# Designing a minibinder against an AraC-family regulator

The target is an AraC-family transcriptional regulator from Sphingobium, possibly just one domain of it.

Target sequence: MLHLFRRIERQGNNDAPAGLDHQTMLRITEHIEANLGEAIHFDELALDAEMSRCRFFSAFRQSMGVTPHRYVTQRRVQLAACLIRSTDQELSQIALESGFSSQSHLTSTFRRMLGMTPYQYRMRRH

The starting binder, 78 residues long: SKEERIYDVLDEVEDDLYYAAYGYPKSKEEIRRAVKKFMEKVLSSLSPEKLEELGITLEEVEEIFKELAKENLKVDLN

A model of the two together, with the target as the first chain:
């Protein structure tokens, strides 16, 4: 499935609109960073950048190397890791503060990205 | 947990979902149909053997998929 979709997409990228300009990229990434613990609505960011959803998706990916949603997920995992290192908060609370819908959602995503669960990560800091 | 295993399944196809929704210009209704078609494709790819191995059902995967679509894409598949 993934292999097929990647093969279909690749041909158009060189002819697509350029990526995000520098000022738009800074605005978008700063908004994401400031709002990691809350809903992030890419339709609204696309509108602010005066782009359609499709153009925003492709321009963001061109500039950042990943989809907007994967970028947000990566930053949320990093925020969760920071909270685990710096606090003794319950993992369920950290999940909500980092913008995950549940502790189960955080755990699956965190393990996929960092190779261990949030609980295991917490134990290693000791 | 059962939910963690469902998220593992759905994370593997997350990029493909976004390409199905946003890979080329579409109306909101066309996006909804593309996302629904993509969900059906994902559900059909889960063999009975895989579902038993993971201890999950198609209904449970569908429910979480619909929640993610509503929350992340503002697409209501109900």
């Amino acid at each position: 499935m993934l292999h097929l979709f990647r093969r279909i997409e690749r041909q158009g990228n060189n002819d697509a609109p350029a990526g995000l300009d520098h000022q738009t990229m800074l605005r978008i990434t700063e908004h994401i960073e400031a709002n990691l613990g809350e809903a992030i609505h890419f339709d609204e960011l696309a509108l602010d950048a005066e782009m359609s959803r499709c153009r925003f998706f492709s321009a963001f990916r061109q500039s950042m190397g990943v989809t907007p949603h994967r970028y947000v997920t990566q930053r949320r995992v990093q925020l969760a890791a920071c909270l685990i290192r710096s606090t003794d908060q319950e993992l369920s609370q950290i999940a909500l503060e980092s913008g995950f819908s549940s502790q189960s959602h955080l755990t699956s995503t965190f393990r996929r990205m960092l190779g261990m669960t949030p609980y295991q990560y917490r134990m290693r800091r000791h | 947990s059962k939910e963690e295993r469902i998220y593992d399944v759905l994370d593997e196809v997350e990029d493909d979902l976004y390409y199905a929704a946003y890979g080329y210009p579409k109306s909101k209704e066309e996006i909804r149909r593309a996302v629904k078609k993509f969900m059906e494709k994902v559900l059909s790819s889960l063999s009975p053997e895989k579902l038993e191995e993971l201890g999950i059902t198609l209904e449970e995967v569908e429910e979480i998929f619909k929640e993610l679509a509503k929350e992340n894409l503002k697409v209501d598949l109900n």

The site is mostly helical. The binder's first helix runs from the target's Ser104, Arg111 and Arg112, past His69 and Arg70, to Phe57 and Arg53. Every structure and binding outcome here is computed, and none is measured. Each design edits the parent, meaning the best binder so far.

1. Would E3I/D11I make the binder better? Probably not; it looks worse, and the model cannot place it reliably. In the parent's first helix, Glu3 only grazes target Ser102 and Ser104, while Asp11 forms a salt bridge with target Arg112. Isoleucine cannot make that bridge, though either edit could be responsible.

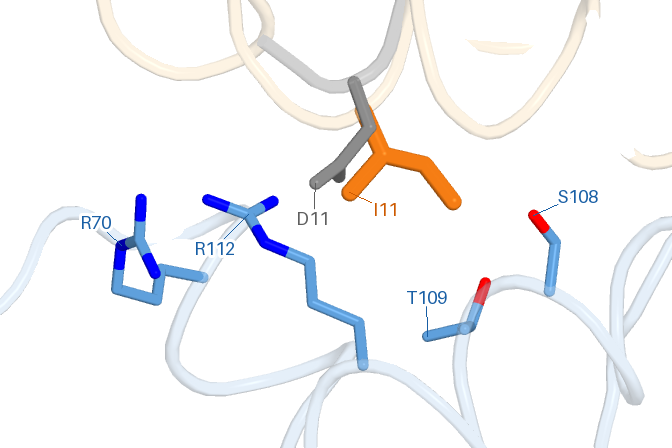
D11I near target Arg70 and Arg112, with the old side chain gray, the new one orange and target residues blue. These views use one predicted model apiece and draw its polar contacts as dashes; some don't hold up in repeat predictions, and the text doesn't count them.

2. Would D8K/K74Y hurt how the binder sticks? Yes, it is predicted to hurt, and no dependable pose emerges. The parent's Asp8 hydrogen-bonds to target Ser108 and pairs with Arg111, so lysine would bring positive charge to an already positive patch. The other edit puts a bulky ring where loop residue Lys74 rests against target His41.

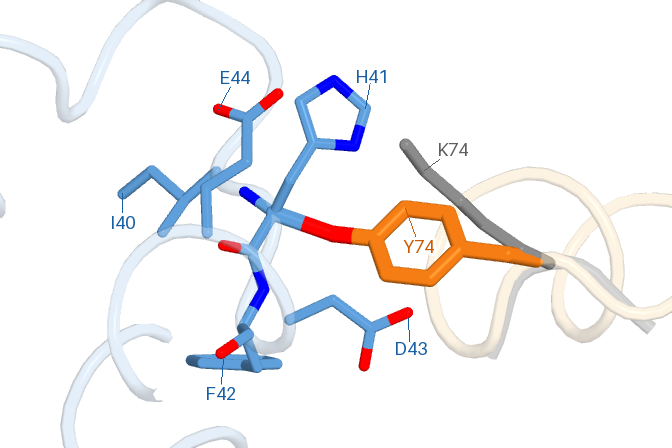
K74Y beside target His41 and its neighbors.

3. What is the call on Y19W/N72H: keep, cut or indifferent? Cut; predicted binding worsens, with no trustworthy pose. Binder Tyr19 lies against target Glu9, Phe57 and Arg61, hydrogen-bonding to the last. Tryptophan is larger and lacks the hydroxyl, so it may fit poorly. Asn72, in the binder's fourth helix, has only a glancing contact with target His69 to lose.

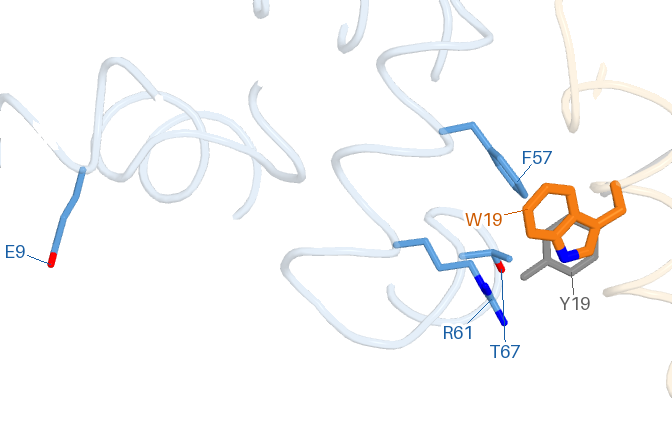
Y19W among target Glu9, Phe57 and Arg61.

4. Would Y22L/K74Y improve the binder? Probably not; it looks worse, and its placement is uncertain. The parent's Tyr22 packs against target Arg53 and Phe57. A flat ring suits both an arginine and another ring, which leucine cannot imitate. But tyrosine at binder position 74 appears again, so the blame is unresolved.

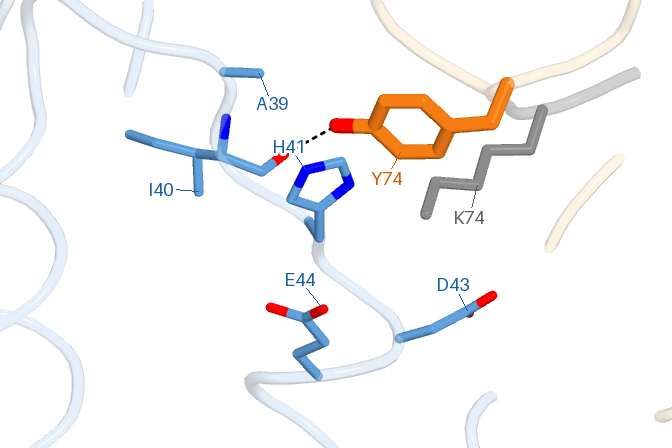
K74Y near target Ile40, His41 and Asp43.

5. Would Y7L/Y18G weaken binding? Yes, that is the prediction, and the model settles on no pose. Binder Tyr7 hydrogen-bonds to target Ser101 and lies on Ser104 and His105; binder Tyr18 covers target Phe57 and His69 and hydrogen-bonds to the histidine. Both rings go at once, and glycine also tends to loosen a helix.

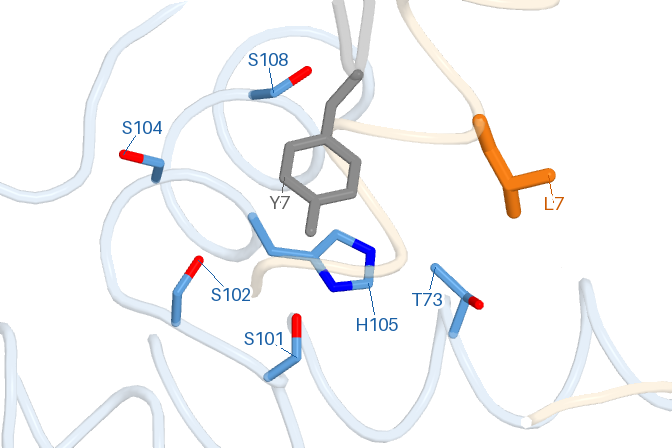
Y7L, laid onto the parent's pose, near target Ser101, Ser104 and His105.

6. Keep, cut or indifferent on E3Q/Y19A? Cut; computed binding declines, without a credible pose. Glutamine is a mild change at the binder's lightly engaged position 3. Alanine is too short to replace Tyr19 against target Phe57 and Arg61, making it the likelier cause, though the pair does not isolate it.

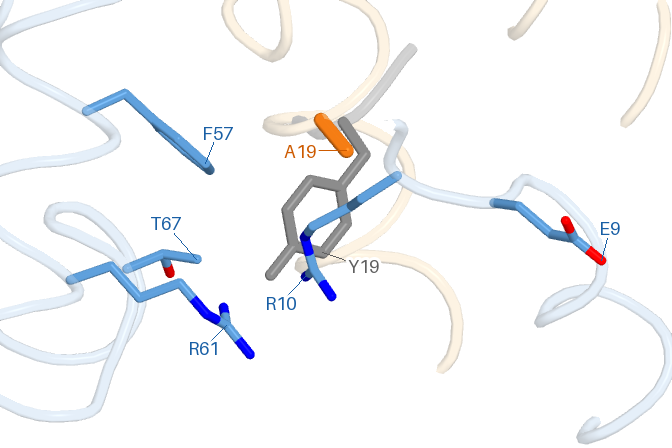
Y19A near target Glu9, Phe57 and Arg61.

7. Would E3F/E4Y make a better binder? Probably not; it looks worse and cannot be positioned with confidence. The parent's Glu4 sits against target Ser104 and Thr107. Two large rings may suit these small polar residues poorly, and the binder also gives up negative charge near a basic surface.

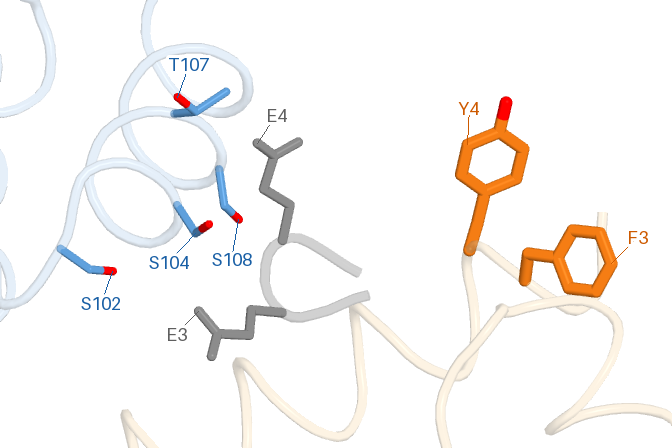
E4Y and E3F, laid onto the parent's pose, near target Ser102, Ser104 and Thr107.

8. Would E4Y/Y22N hurt? Yes, it is expected to, and again the pose is unreliable. Binder Glu4 is replaced beside target Ser104 and Thr107, while a small amide stands in for Tyr22 against target Arg53 and Phe57. Disturbing both ends of the helix leaves no way to separate the effects.

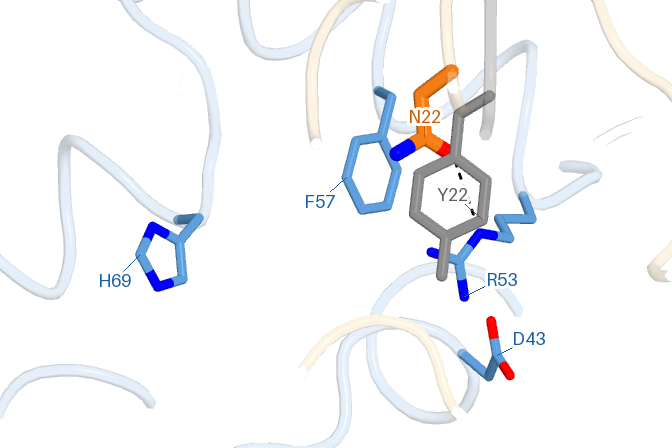
Y22N near target Arg53 and Phe57.

9. What is the call on D11Y/K74Q? Keep; predicted binding improves, and this becomes the parent. Binder Tyr11 gives up the aspartate's salt bridge but packs against target Arg70 and Arg112, hydrogen-bonding to Arg70. A broad ring plausibly suits those long side chains. Gln74 rests on target His41 as lysine did. The pose also shifts: binder Glu3 gains a hydrogen bond to target Ser104, Asp8 loses its backbone hydrogen bond with target Arg112, and Tyr19 eases off target Arg61. Neither edit can take sole credit.

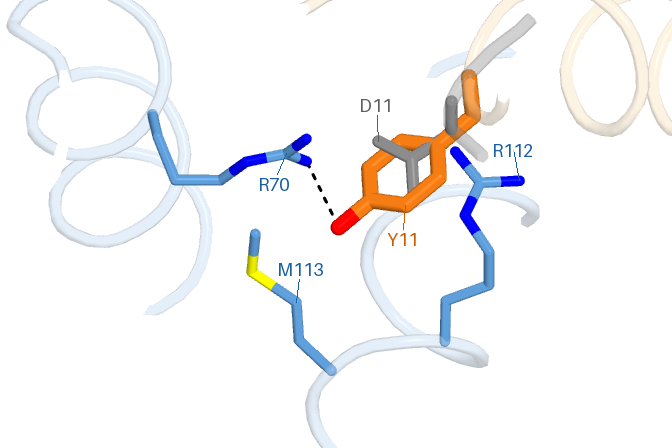
D11Y among target Arg70, Arg112 and Met113.

10. Would E4A/E14Y improve on this parent? Probably not; it looks far worse, with no reliable placement. Alanine shortens the side chain that meets target Ser104 and Thr107. The parent's Glu14 now lies against target His69 and hydrogen-bonds to it, and a tyrosine may be too bulky to do the same.

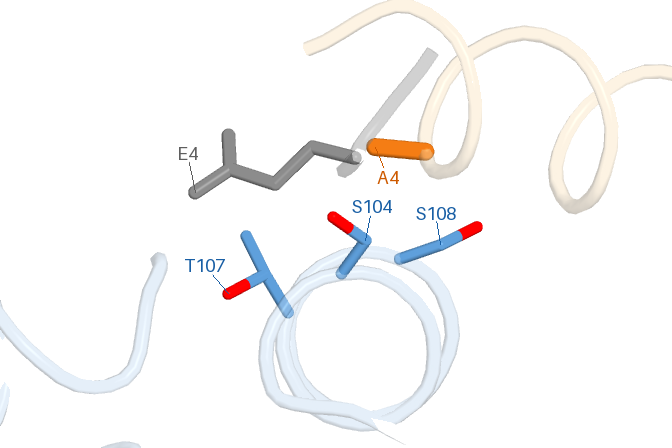
E4A near target Ser104, Thr107 and Ser108.

11. Would Y11R/Q74Y hurt binding? Yes, it is predicted to hurt badly, and no convincing pose remains. Arginine at binder position 11 would sit between target Arg70 and Arg112, inviting repulsion where the ring had packed. Tyrosine opposite target His41 once more accompanies a loss, though it has not been tried alone.

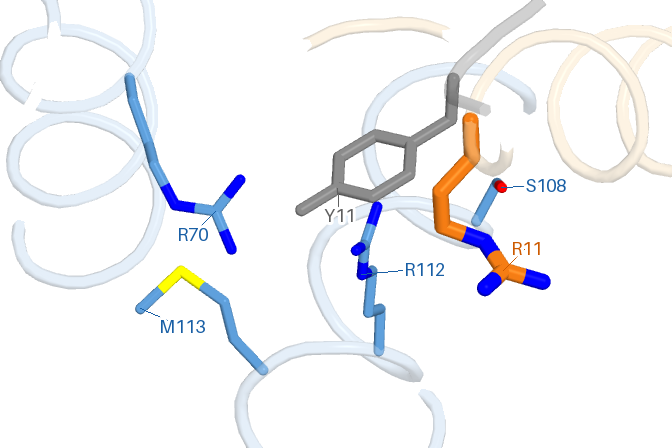
Y11R near target Arg70, Arg112 and Met113.

12. Keep, cut or indifferent on Y11M/E14I? Cut; predicted binding falls sharply, and the pose is in doubt. Binder Tyr11 and Glu14 hydrogen-bond to target Arg70 and His69 respectively. Methionine and isoleucine offer mainly greasy surface, which may be too little for this polar stretch.

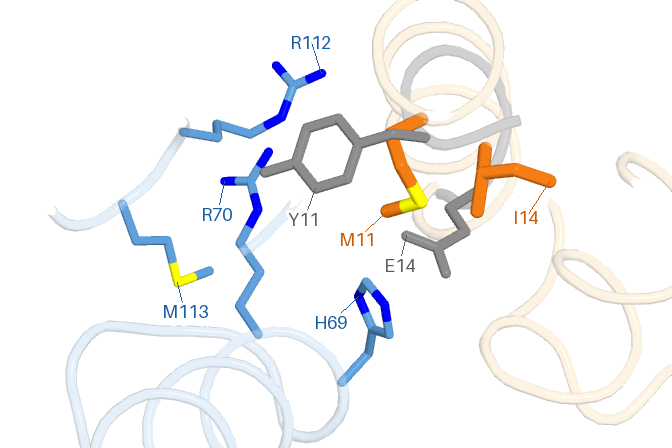
Y11M and E14I near target His69, Arg70 and Arg112.

13. Would E4D/Y19K make the binder better? Probably not; it looks much worse, and the model finds no firm pose. Aspartate keeps Glu4's charge but has less reach toward target Ser104 and Thr107, and favors helices less. Binder Tyr19 only brushes target Arg61 in this parent, yet lysine would put like charges close together.

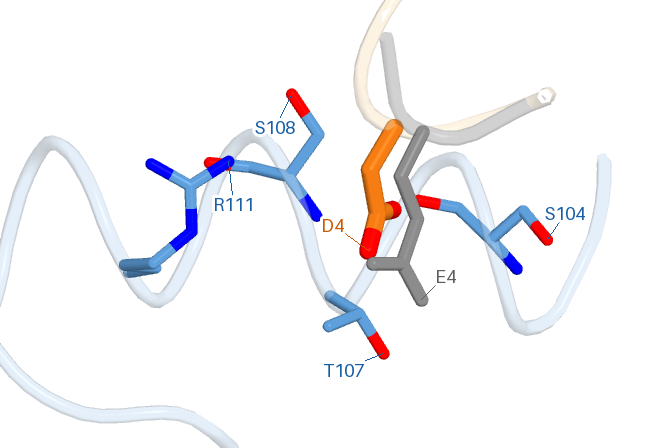
E4D, laid onto the parent's pose, near target Ser104, Thr107 and Arg111.

14. Would L68F/E71R hurt how the binder sticks? No, it should help greatly, and this becomes the parent. Both edits lie in the fourth helix. Binder Phe68, like the leucine before it, scarcely reaches target His105. Glu71 lay against target Ser101, whereas Arg71 hydrogen-bonds to the backbone of target Gly99, and arginine is a good donor for a loop's exposed carbonyl. Yet it also approaches the like-charged target Arg76, and binder Tyr11 loses its hydrogen bond to target Arg70. The contacts do not fully explain so large a gain.

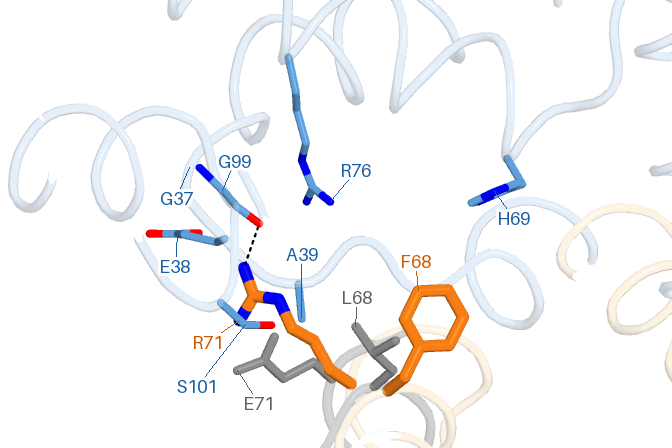
E71R and L68F near target Arg76, Gly99 and Ser101.

15. What is the call on E4K/Y11L? Cut; computed binding is far poorer. In this parent, Glu4 forms a salt bridge with target Arg111, which Lys4 loses despite a backbone hydrogen bond with target Ser108. Binder Leu11 touches target Ser108, Thr109 and Arg112 but misses Met113, which the tyrosine covered. Binder Asp8 and Glu12 also lose salt bridges with target Arg112, suggesting the edits unsettle the surrounding charge pairs.

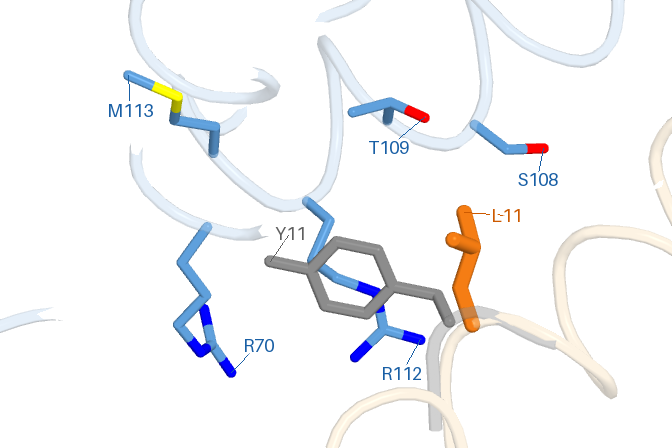
Y11L among target Ser108, Thr109, Arg112 and Met113.

16. Would E14D/Y18W improve the binder? Probably not; it looks far worse. Where Glu14 simply lay against target His69, Asp14 hydrogen-bonds to it and pairs with target Arg70. Binder Trp18 adds target Phe42 to the Phe57 and His69 that tyrosine touched, and Tyr11 regains its bond to target Arg70. These contacts do not explain the loss: a busier interface need not be a better one.

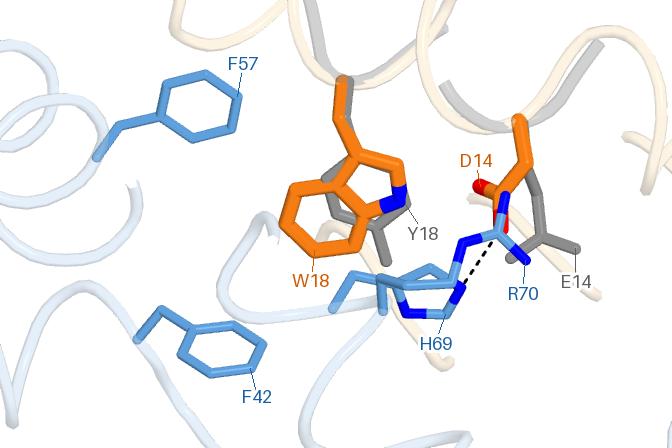
Y18W and E14D near target Phe42, Phe57, His69 and Arg70.

17. Would E4L/Y24F weaken binding? Yes, it is predicted to. Binder Leu4 packs against target Ser104, Thr107 and Ser108 but cannot keep the salt bridge to Arg111. Binder Ser1 and Glu3 also lose hydrogen bonds to target Ser104, and new packing elsewhere apparently fails to compensate. Loop residue 24 just skims target Cys54 with either ring, so position 4 is the likelier cause.

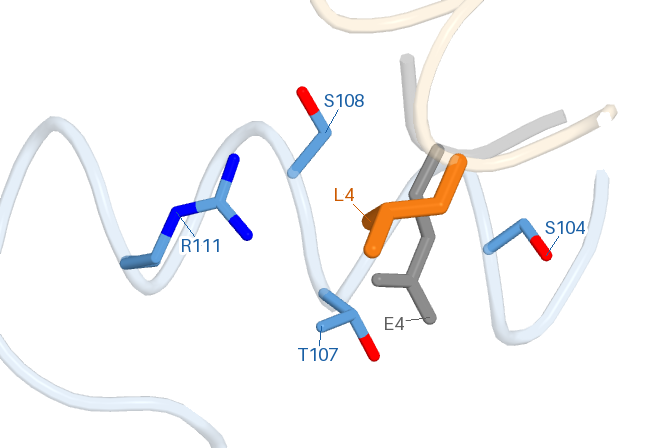
E4L among target Ser104, Thr107, Ser108 and Arg111.

18. Keep, cut or indifferent on S1A/Y22H? Cut; predicted binding drops steeply, with no secure pose. Alanine lacks the hydroxyl of binder Ser1, which hydrogen-bonds to target Ser104. Histidine offers target Arg53 and Phe57 a smaller, more polar ring than Tyr22. Like leucine and asparagine, it may cover them too little, although each came with another edit.

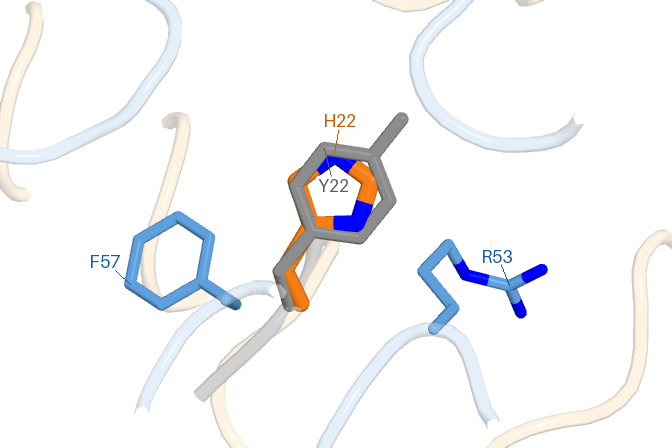
Y22H beside target Arg53 and Phe57.

19. Would K26Q/K28R make the binder better? Probably, yes, and both edits are carried forward. Loop residue Lys26 had no lasting target contact, while Gln26 makes a backbone hydrogen bond with target Arg53. In the second helix, Arg28 stays near that like charge, as lysine did, but adds a salt bridge with target Asp43. Less positive charge in the loop and arginine's longer reach may both contribute.

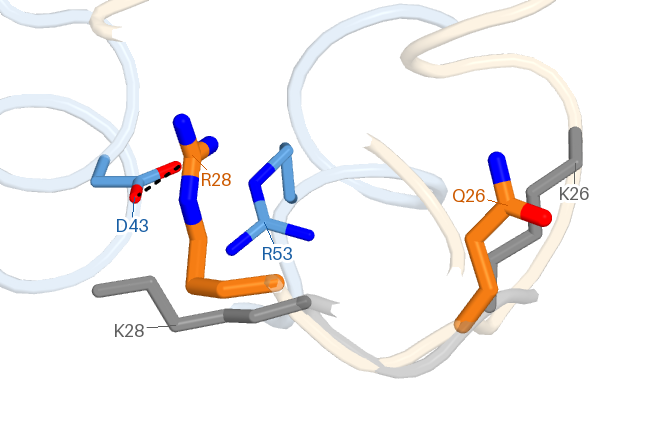
K28R and K26Q near target Asp43 and Arg53.

Design 19 is the best overall, carrying D11Y/K26Q/K28R/L68F/E71R/K74Q. It is predicted to bind far better than the starting design, with a confidently modelled interface.

Its sequence: SKEERIYDVLYEVEDDLYYAAYGYPQSREEIRRAVKKFMEKVLSSLSPEKLEELGITLEEVEEIFKEFAKRNLQVDLN

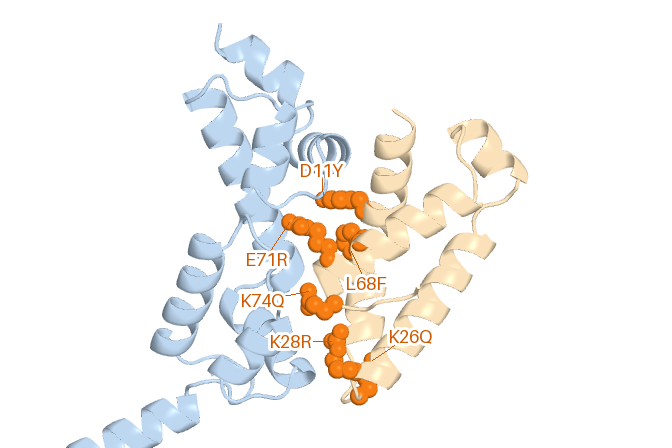
The whole final complex, with the target pale blue, the binder pale orange and the side chains that differ from the start as orange spheres.

What does this target want from a binder? The predictions favor a first helix that combines acids with tyrosines. Binder Asp8, Glu12 and Asp15 pair with target Arg111, Arg112 and Arg70 respectively, while Glu3 and Glu4 meet target Ser104 and Glu14 meets target His69. Binder Tyr7 covers target His105, Tyr11 covers target Arg112 and Met113, Tyr18 lies on target Phe42, Phe57 and His69, and Tyr22 on target Arg53 and Phe57.

Around that helix, the predictions favor long polar side chains: binder Arg71 toward the backbone of target Gly99, Arg28 toward target Asp43, Gln26 by target Arg53 and Gln74 on target His41. Phe68 belongs to the most improved design but has no clear interface role.

They disfavor positive charge on the first helix facing the target's arginines, replacing that helix's tyrosines, swapping Glu4 or Glu14 even for aspartate, and tyrosine at binder position 74. Because every edit came with a partner, these preferences are inferences from pairs.